Side-chain replacements in a minibinder against a HIT domain-containing protein

The target is a HIT (histidine triad) domain-containing protein from Verrucomicrobiota, and the sequence used may be a single domain of it.

Target sequence: MNELGGWLESLWAPWRIEYLERERKVDFLREAAEATNDSEHFVVCRRKNAFLMMNLYPYAPGHLMVVPYRRVSRLAELASGEKLELVDLASYAERLLEEVVNAEGFNIGWNVGAAAGAGVTDYLHLHIVPRWSGDHNFMTVLGGARVIPAGLTPLYEKLRAATERISFSA

The site includes the target's strand R146–A150, the loop S133–N137, short helical stretches around V101, T140 and L155, and the loop residues P61 and W132. The binder is a 63-residue miniprotein.

Starting design: MTPEEAFQEALRIAERMVERLRSLGFTARVVVVNGDEELDEFLRTMDPNKILPIVVRNDKDLR

Here is the predicted structure of the unmutated complex.
């Protein structure tokens, strides 16, 4: 019987904790990095040092991640060329999301360490979360979320098609 | 905010997400599940190729 603590936990992202605990049993970032079938791992495109994929547990429809191939936990461990390519891929993701979901803005950043809410603390991944006028605050969604955008495939197909029209080198 | 108010706000958020997805041409809907068992069943049986569900989990421990 934990009536008081239970309702407080449901207000600030209990589903996120539960799904992150499930993910600890599966190294989905490494699996995506090593995949030979990109669509099975929702990889949108690959570059020399990093790749762009959909977040399997998104905060909003169209939540993407840029993941370096090297498994590092801190930004300082990345070479300058790797950092540049992560930002270039994030810029590319902005263009893809503007096309596919009519994104009007973005929250872009890392959660470094468990204190920052990172579910995977030993493998950096750069979040790109699309935003629209009148949507709720990104932090409010993270803090109060019992809202789970599920179903990734129709969005993935549109993102893949967009990569055929939108050049990375823009 | 009471648990019921939080649930209603989550529904409102999900409905706005669905409206946006539908305006972009996706098949989308709000799905309410009660607890983890219903969530797992829905995720296992949904057709991921045809819809974008926005799931709202109603936490039975708070009712």
């Amino acid at each position: 019987m934990n009536e008081l603590g239970g309702w407080l936990e449901s207000l600030w992202a209990p589903w996120r904790i539960e799904y992150l605990e499930r993910e600890r049993k599966v190294d989905f970032l490494r699996e995506a990095a090593e995949a030979t079938n990109d669509s099975e791992h929702f990889v949108v495109c690959r570059r020399k040092n990093a790749f762009l994929m959909m977040n399997l547990y998104p905060y909003a429809p169209g939540h993407l991640m840029v993941v370096p191939y090297r498994r590092v936990s801190r930004l300082a461990e990345l070479a300058s060329g790797e950092k540049l390519e992560l930002v270039d891929l994030a810029s590319y993701a902005e263009r893809l999301l503007e096309e596919v979901v009519n994104a009007e803005g973005f929250n872009i950043g890392w959660n470094v360490g468990a204190a920052a809410g990172a579910g995977v603390t030993d493998y950096l991944h750069l979040h790109i979360v699309p935003r629209w006028s009148g949507d709720h605050n990104f932090m409010t969604v993270l803090g109060g979320a019992r809202v789970i955008p599920a179903g990734l495939t129709p969005l993935y197909e549109k993102l893949r098609a967009a990569t055929e029209r939108i050049s990375f080198s823009a | 905010m009471t648990p019921e108010e939080a649930f209603q706000e989550a529904l409102r958020i999900a409905e706005r997400m669905v409206e946006r997805l539908r305006s972009l041409g996706f098949t989308a809907r709000v799905v309410v599940v009660n607890g983890d068992e219903e969530l797992d069943e829905f995720l296992r049986t949904m057709d991921p190729n045809k819809i974008l569900p926005i799931v709202v989990r109603n936490d039975k421990d708070l009712r």

All structures and outcomes described here are computed, and none has been measured. The starting design, which the model cannot place reliably on the target, serves as the first running best.

Trial 1. F26M+D36S exchanges an aromatic ring in a binder loop for a flexible chain and removes a charge from the second helix. Neither original residue has a dependable target contact. The predicted effect is negative. The variant also lacks a settled position, so contacts cannot explain the decline, and the pair is dropped.

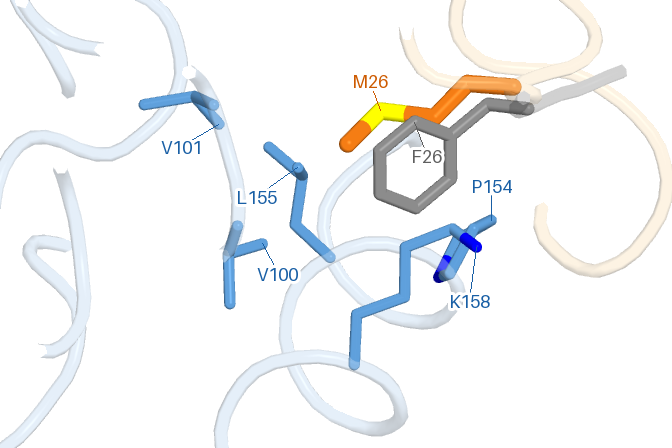
F26M near target V101, P154, L155 and K158, with the old side chain gray, the new one orange and target residues blue. Dashes in these pictures mark polar contacts in a single prediction; a bond that most other predictions lack is treated as absent in the text.

Trial 2. L52M alters the binder's second strand, where the leucine has no established partner. The replacement is predicted to be tolerated, without gain. Placement stays uncertain, and one hydrophobic chain may simply stand in for another. The running best is unchanged.

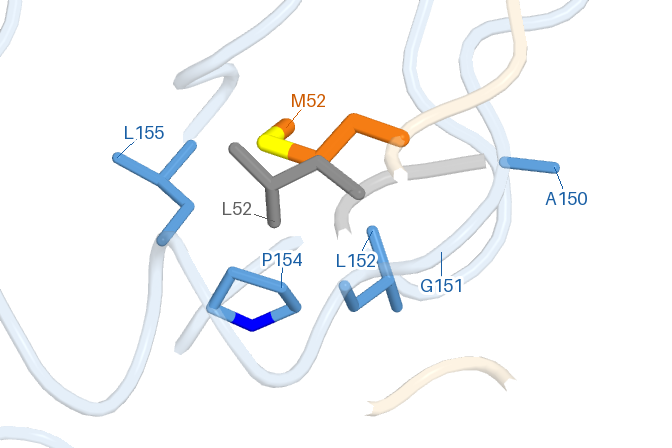
L52M beside target A150, G151 and L152.

Trial 3. R57Y puts an aromatic residue further along that strand, in place of an arginine with no reliable contacts. The modelled interaction gets stronger. The binder now takes a defined position, with Y57 lying against target R146 and sharing a backbone hydrogen bond with it. Tyrosine suits strands, and removing a positive charge may ease the approach to the target's arginine. R57Y enters the running best.

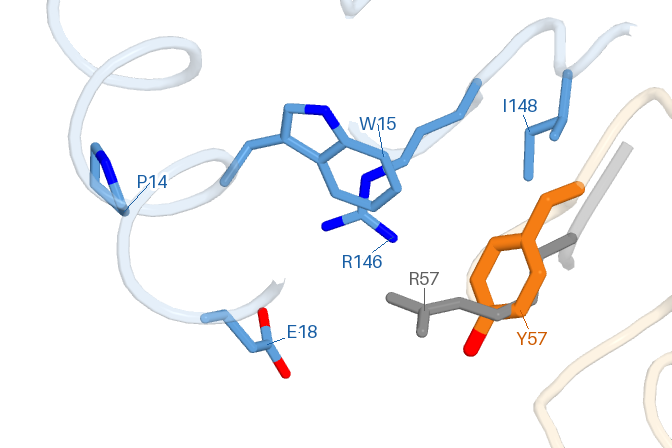
R57Y with target R146, I148 and W15.

Trial 4. M46N makes a binder loop residue polar where methionine grazes target G151. The variant is predicted to bind more weakly. It loses its defined position, which suggests that the hydrophobic chain supports the loop or the interface more than its light contact implies. M46 stays.

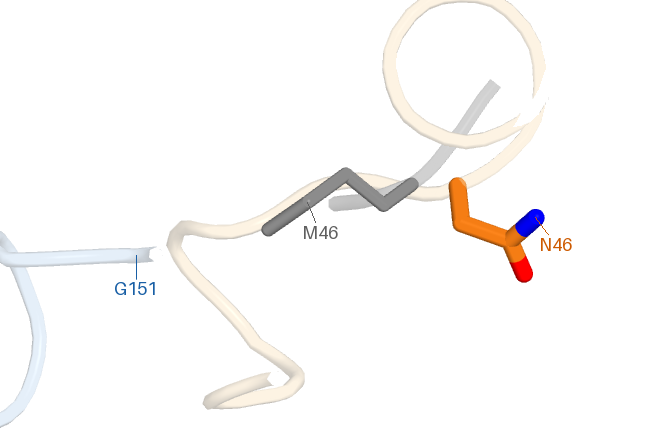
M46N near target G151.

Trial 5. M17I+V56T changes the binder's first helix, where M17 rests against target F138 and V147, and its second strand, where V56 brushes target R146. Predicted affinity falls, and the pair is discarded. Placement becomes unreliable. Branching in the helix or added polarity in the strand could be responsible, but this trial cannot separate them.

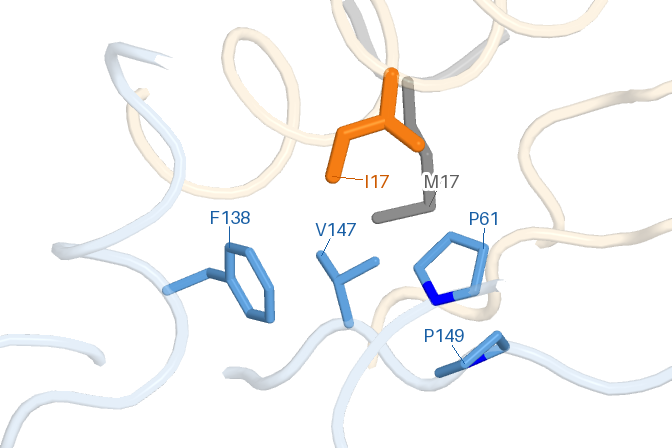
M17I among target P61, F138, V147 and P149.

Trial 6. N58P introduces proline at the end of the binder's second strand, where asparagine lightly meets target G144. The replacement is predicted to be damaging. No dependable arrangement remains, perhaps because proline restricts the backbone and lacks an amide hydrogen to donate. N58 is retained.

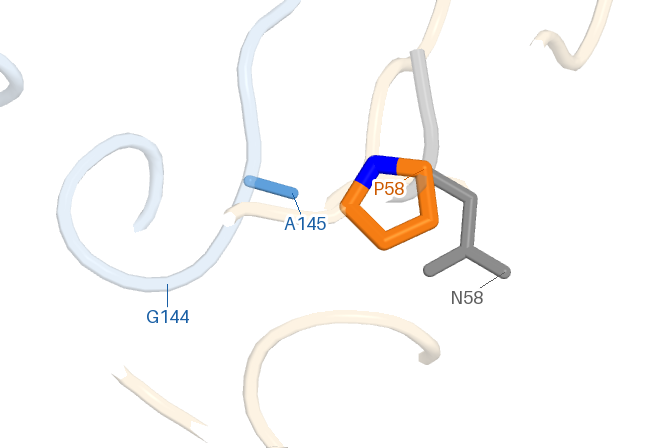
N58P beside target G144 and A145.

Trial 7. F7Y adds a hydroxyl to a ring in the binder's first helix that skims target A145. Predicted affinity is essentially unchanged. Y7 makes the same glancing contact, so the hydroxyl appears to find no use. Binder R16 loses its hydrogen bond to target H136 and binder P53 leaves target G151, at no evident net cost. The running best keeps F7.

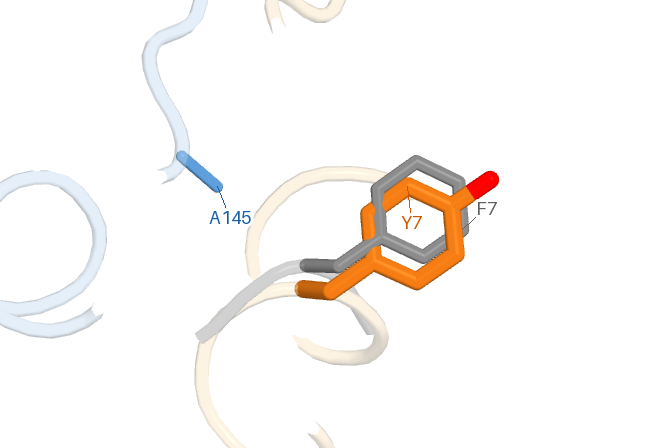
F7Y next to target A145.

Trial 8. A10H enlarges a residue of the binder's first helix that sits just within reach of target L142, A145 and V147. The modelled interaction gets weaker, and the binder is no longer placed with confidence. A bulky, polar ring probably fits poorly among these nonpolar neighbours. Alanine remains.

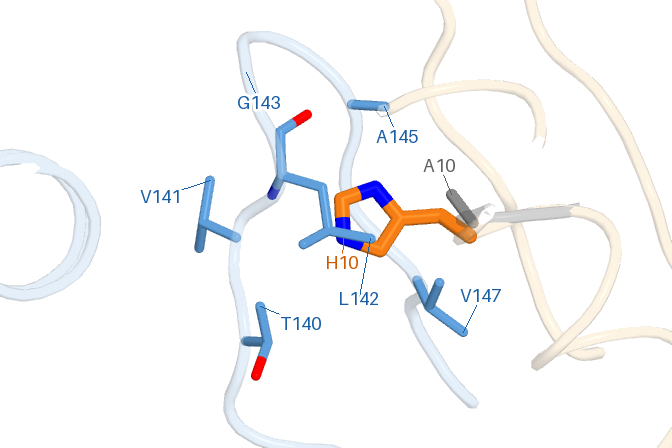
A10H laid onto the earlier design's pose, with target L142, A145 and V147.

Trial 9. A6F places a large hydrophobic ring one helical turn earlier, where alanine lies against target L142. The predicted effect is negative. The complex loses its defined geometry, plausibly because the helix approaches too closely here to accommodate a ring, even a nonpolar one. The replacement is set aside.

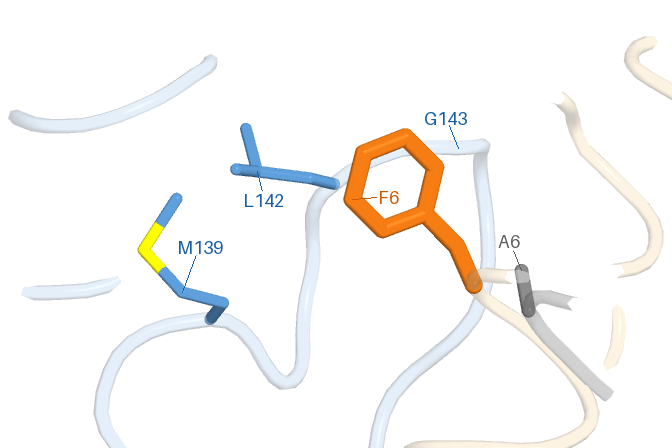
A6F near target M139, L142 and G143.

Trial 10. R16H+P48W alters the binder's first helix and the loop before its second strand. R16 leans on target H136 and hydrogen-bonds to it and to the backbone of target G134, while P48 grazes target T153 and P154. This variant is predicted to bind more weakly and is not kept. Its placement is uncertain. Histidine may be too short to replace arginine's bonds, or tryptophan too bulky for the loop.

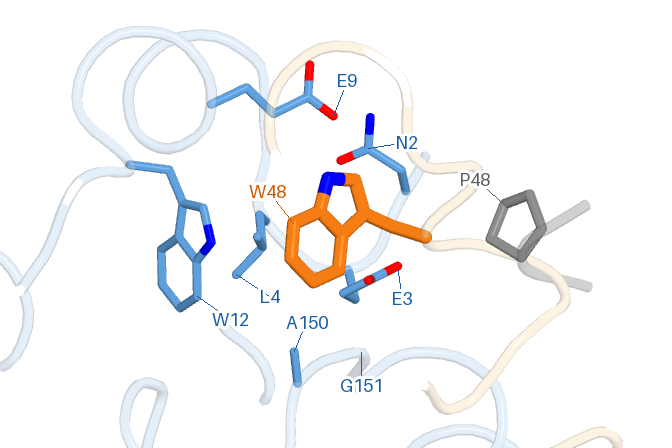
P48W with target W12, A150 and G151.

Trial 11. N58G removes the binder side chain at the position that brushes target G144. Predicted affinity falls, and the model cannot settle on a placement. Since both rigid proline and flexible glycine fare poorly, asparagine may provide a backbone shape or local polar interaction that neither reproduces. N58 stays.

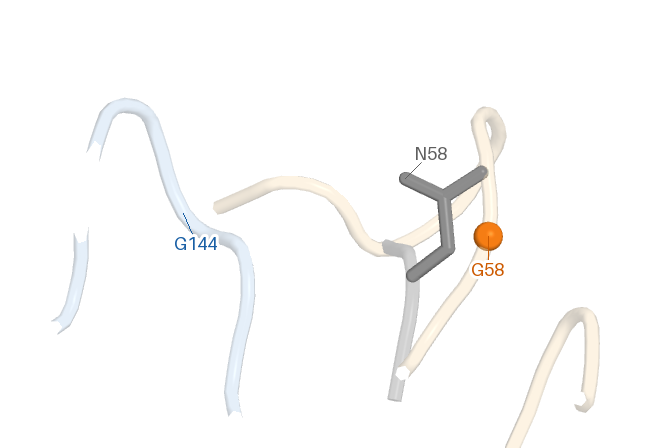
N58G beside target G144.

Trial 12. I54T+N58A shrinks two residues of the binder's second strand, where I54 rests on target P149 and N58 lightly meets target G144. The combination is predicted to be damaging and is dropped. No reliable arrangement survives. Threonine offers the target's proline less nonpolar surface, but the loss of N58 could equally account for the result.

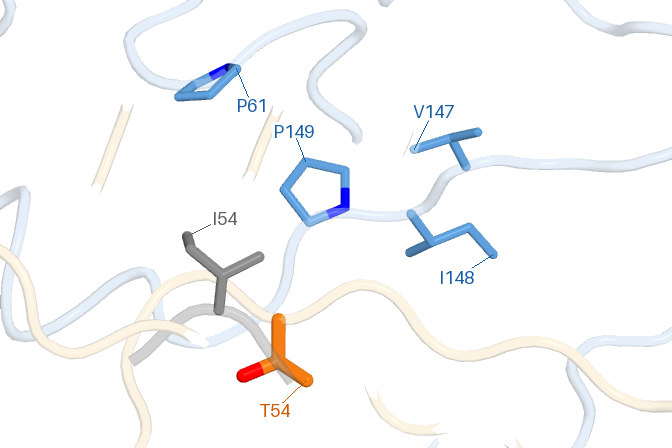
I54T among target P61, V147, I148 and P149.

Trial 13. N49H changes a binder loop residue that has slight contact with target T153 and P154. The predicted effect is neutral. H49 sits more fully against target T153 and binder I13 meets target N137, while binder R16 loses its hydrogen bond to target H136. These shifts may cancel, and the running best stands.

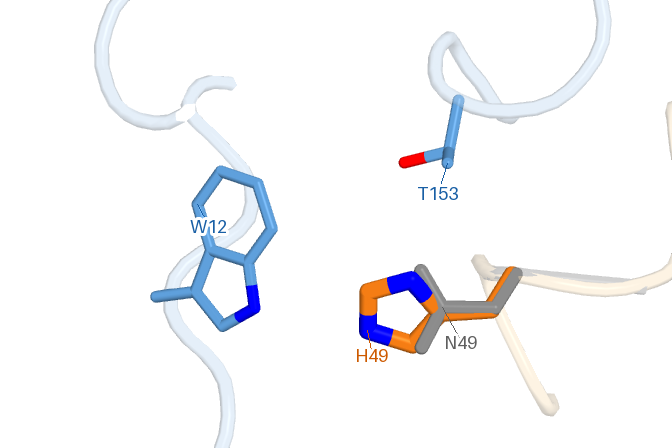
N49H near target W12 and T153, with the old binder laid onto the new pose.

Trial 14. N49D+V55I places a negative charge at the same loop position, next to target T153 and P154, and enlarges a strand residue whose backbone hydrogen-bonds to target I148. The variant is predicted to bind more tightly. D49 hydrogen-bonds to target T153, and I55 keeps the backbone bond while adding nonpolar contact with target I148 and A150. Either gain could outweigh the contacts lost between binder R16 and target H136 and between binder P53 and target G151. Both replacements are carried forward.

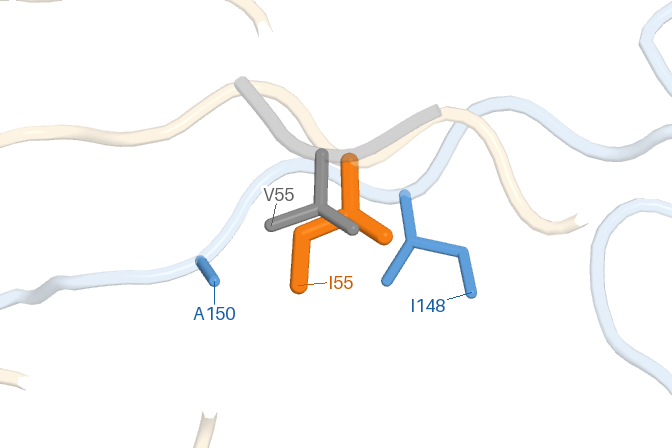
V55I against target I148 and A150.

Trial 15. P48K exchanges the neighbouring binder proline, which skims target L152, T153 and P154, for lysine. Predicted affinity rises. K48 makes the same faint contacts, so they do not explain the gain, although a freer loop backbone or the added charge might. P48K joins the running best.

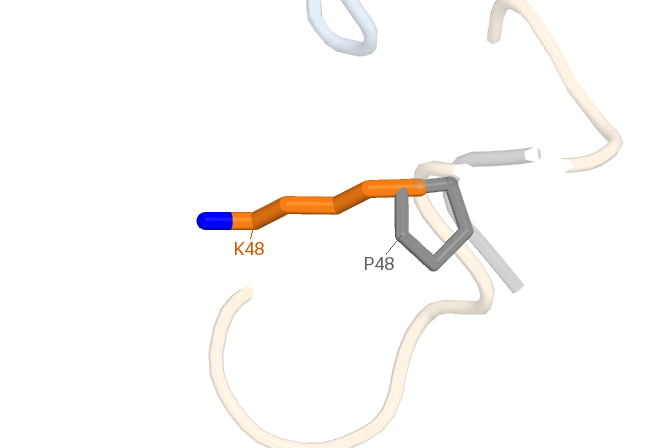
P48K, with no target residue close enough to be drawn.

Trial 16. I54M substitutes a longer, unbranched chain for the binder isoleucine that lies on target P149. The replacement is predicted to be advantageous. M54 reaches target P61 as well as P149, and binder M17 gives up target V147 while gaining target W132. Methionine's reach probably fills this nonpolar patch better, and it is adopted.

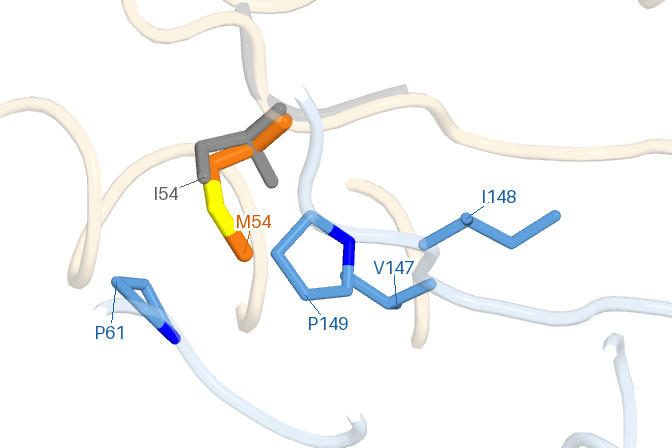
I54M with target P61, V147 and P149.

Trial 17. M17I is tried alone, with binder M17 now nestled against target P61 and W132. The modelled interaction gets much weaker. I17 meets target F138 instead, and the helix's other contacts shift: binder A6 trades target T140 and G143 for L142, binder I13 meets target F138, and binder M1 loses target M139. A shorter, branched chain probably cannot seat the helix as methionine does, which may also bear on trial 5. M17 is retained.

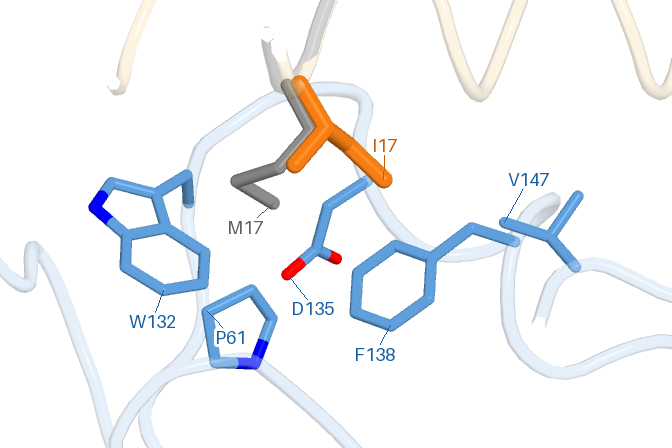
M17I among target P61, W132 and F138.

Trial 18. L11K+P53Y replaces a leucine in the binder's first helix that has no steady target contact, and a strand proline that rests on target A150 and shares a backbone hydrogen bond with it. The predicted effect is positive. K11 remains uninvolved and Y53 preserves both interactions. Binder M54 gains target V147 and binder I55 regains target A150, while binder I13, L21 and L52 each lose a contact. Tyrosine may make the strand more regular, or lysine may suit the helix surface, and neither can be credited alone. Both are kept.

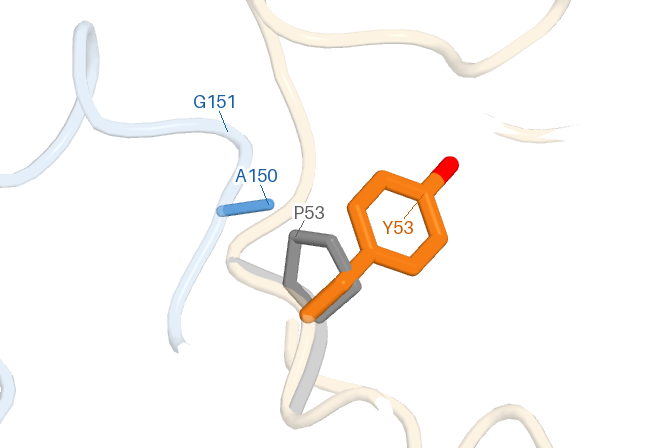
P53Y beside target A150 and G151.

The best design overall carries L11K+P48K+N49D+P53Y+I54M+V55I+R57Y. It is predicted to bind far more tightly than the starting design, and its interface is modelled with confidence.

Final design: MTPEEAFQEAKRIAERMVERLRSLGFTARVVVVNGDEELDEFLRTMDKDKILYMIVYNDKDLR

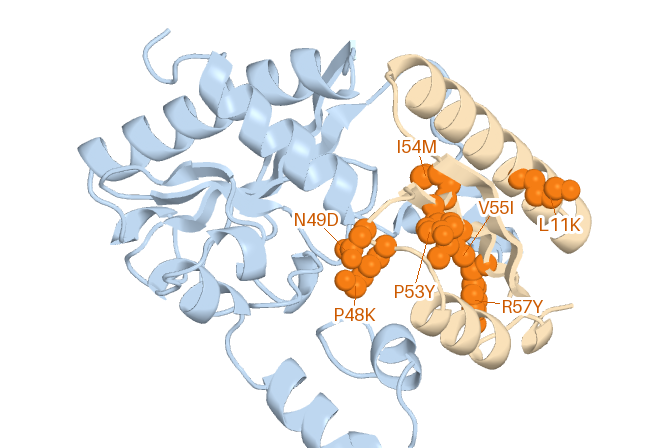
The final complex, with the target pale blue, the binder pale orange and side chains that differ from the start as orange spheres.

The predictions favor a binder that pairs a strand with the target's own. Binder Y53, I55, Y57 and D59 make backbone hydrogen bonds to target A150, I148, R146 and G144, respectively. Along this stretch, the favored side chains are tyrosine rather than arginine at 57 and a long hydrophobic chain at 54, covering target P61, V147 and P149. Y53, I55 and D49, which hydrogen-bonds to target T153, also appear suitable, though each arrives with another replacement. The preceding binder loop does better with methionine than asparagine at 46, and with lysine than proline at 48.

The binder's first helix supplies the other half of the interface, where the predictions favor unbranched methionine at 17 against target P61 and W132, and small residues at 6 and 10. Binder R16 hydrogen-bonds to the backbone of target S133, and binder F26 lies among target V101, P154, L155 and K158, although neither is tested alone. The changes to avoid, by these predictions, are rings at binder positions 6 and 10, proline or glycine at 58 and, most of all, isoleucine at 17.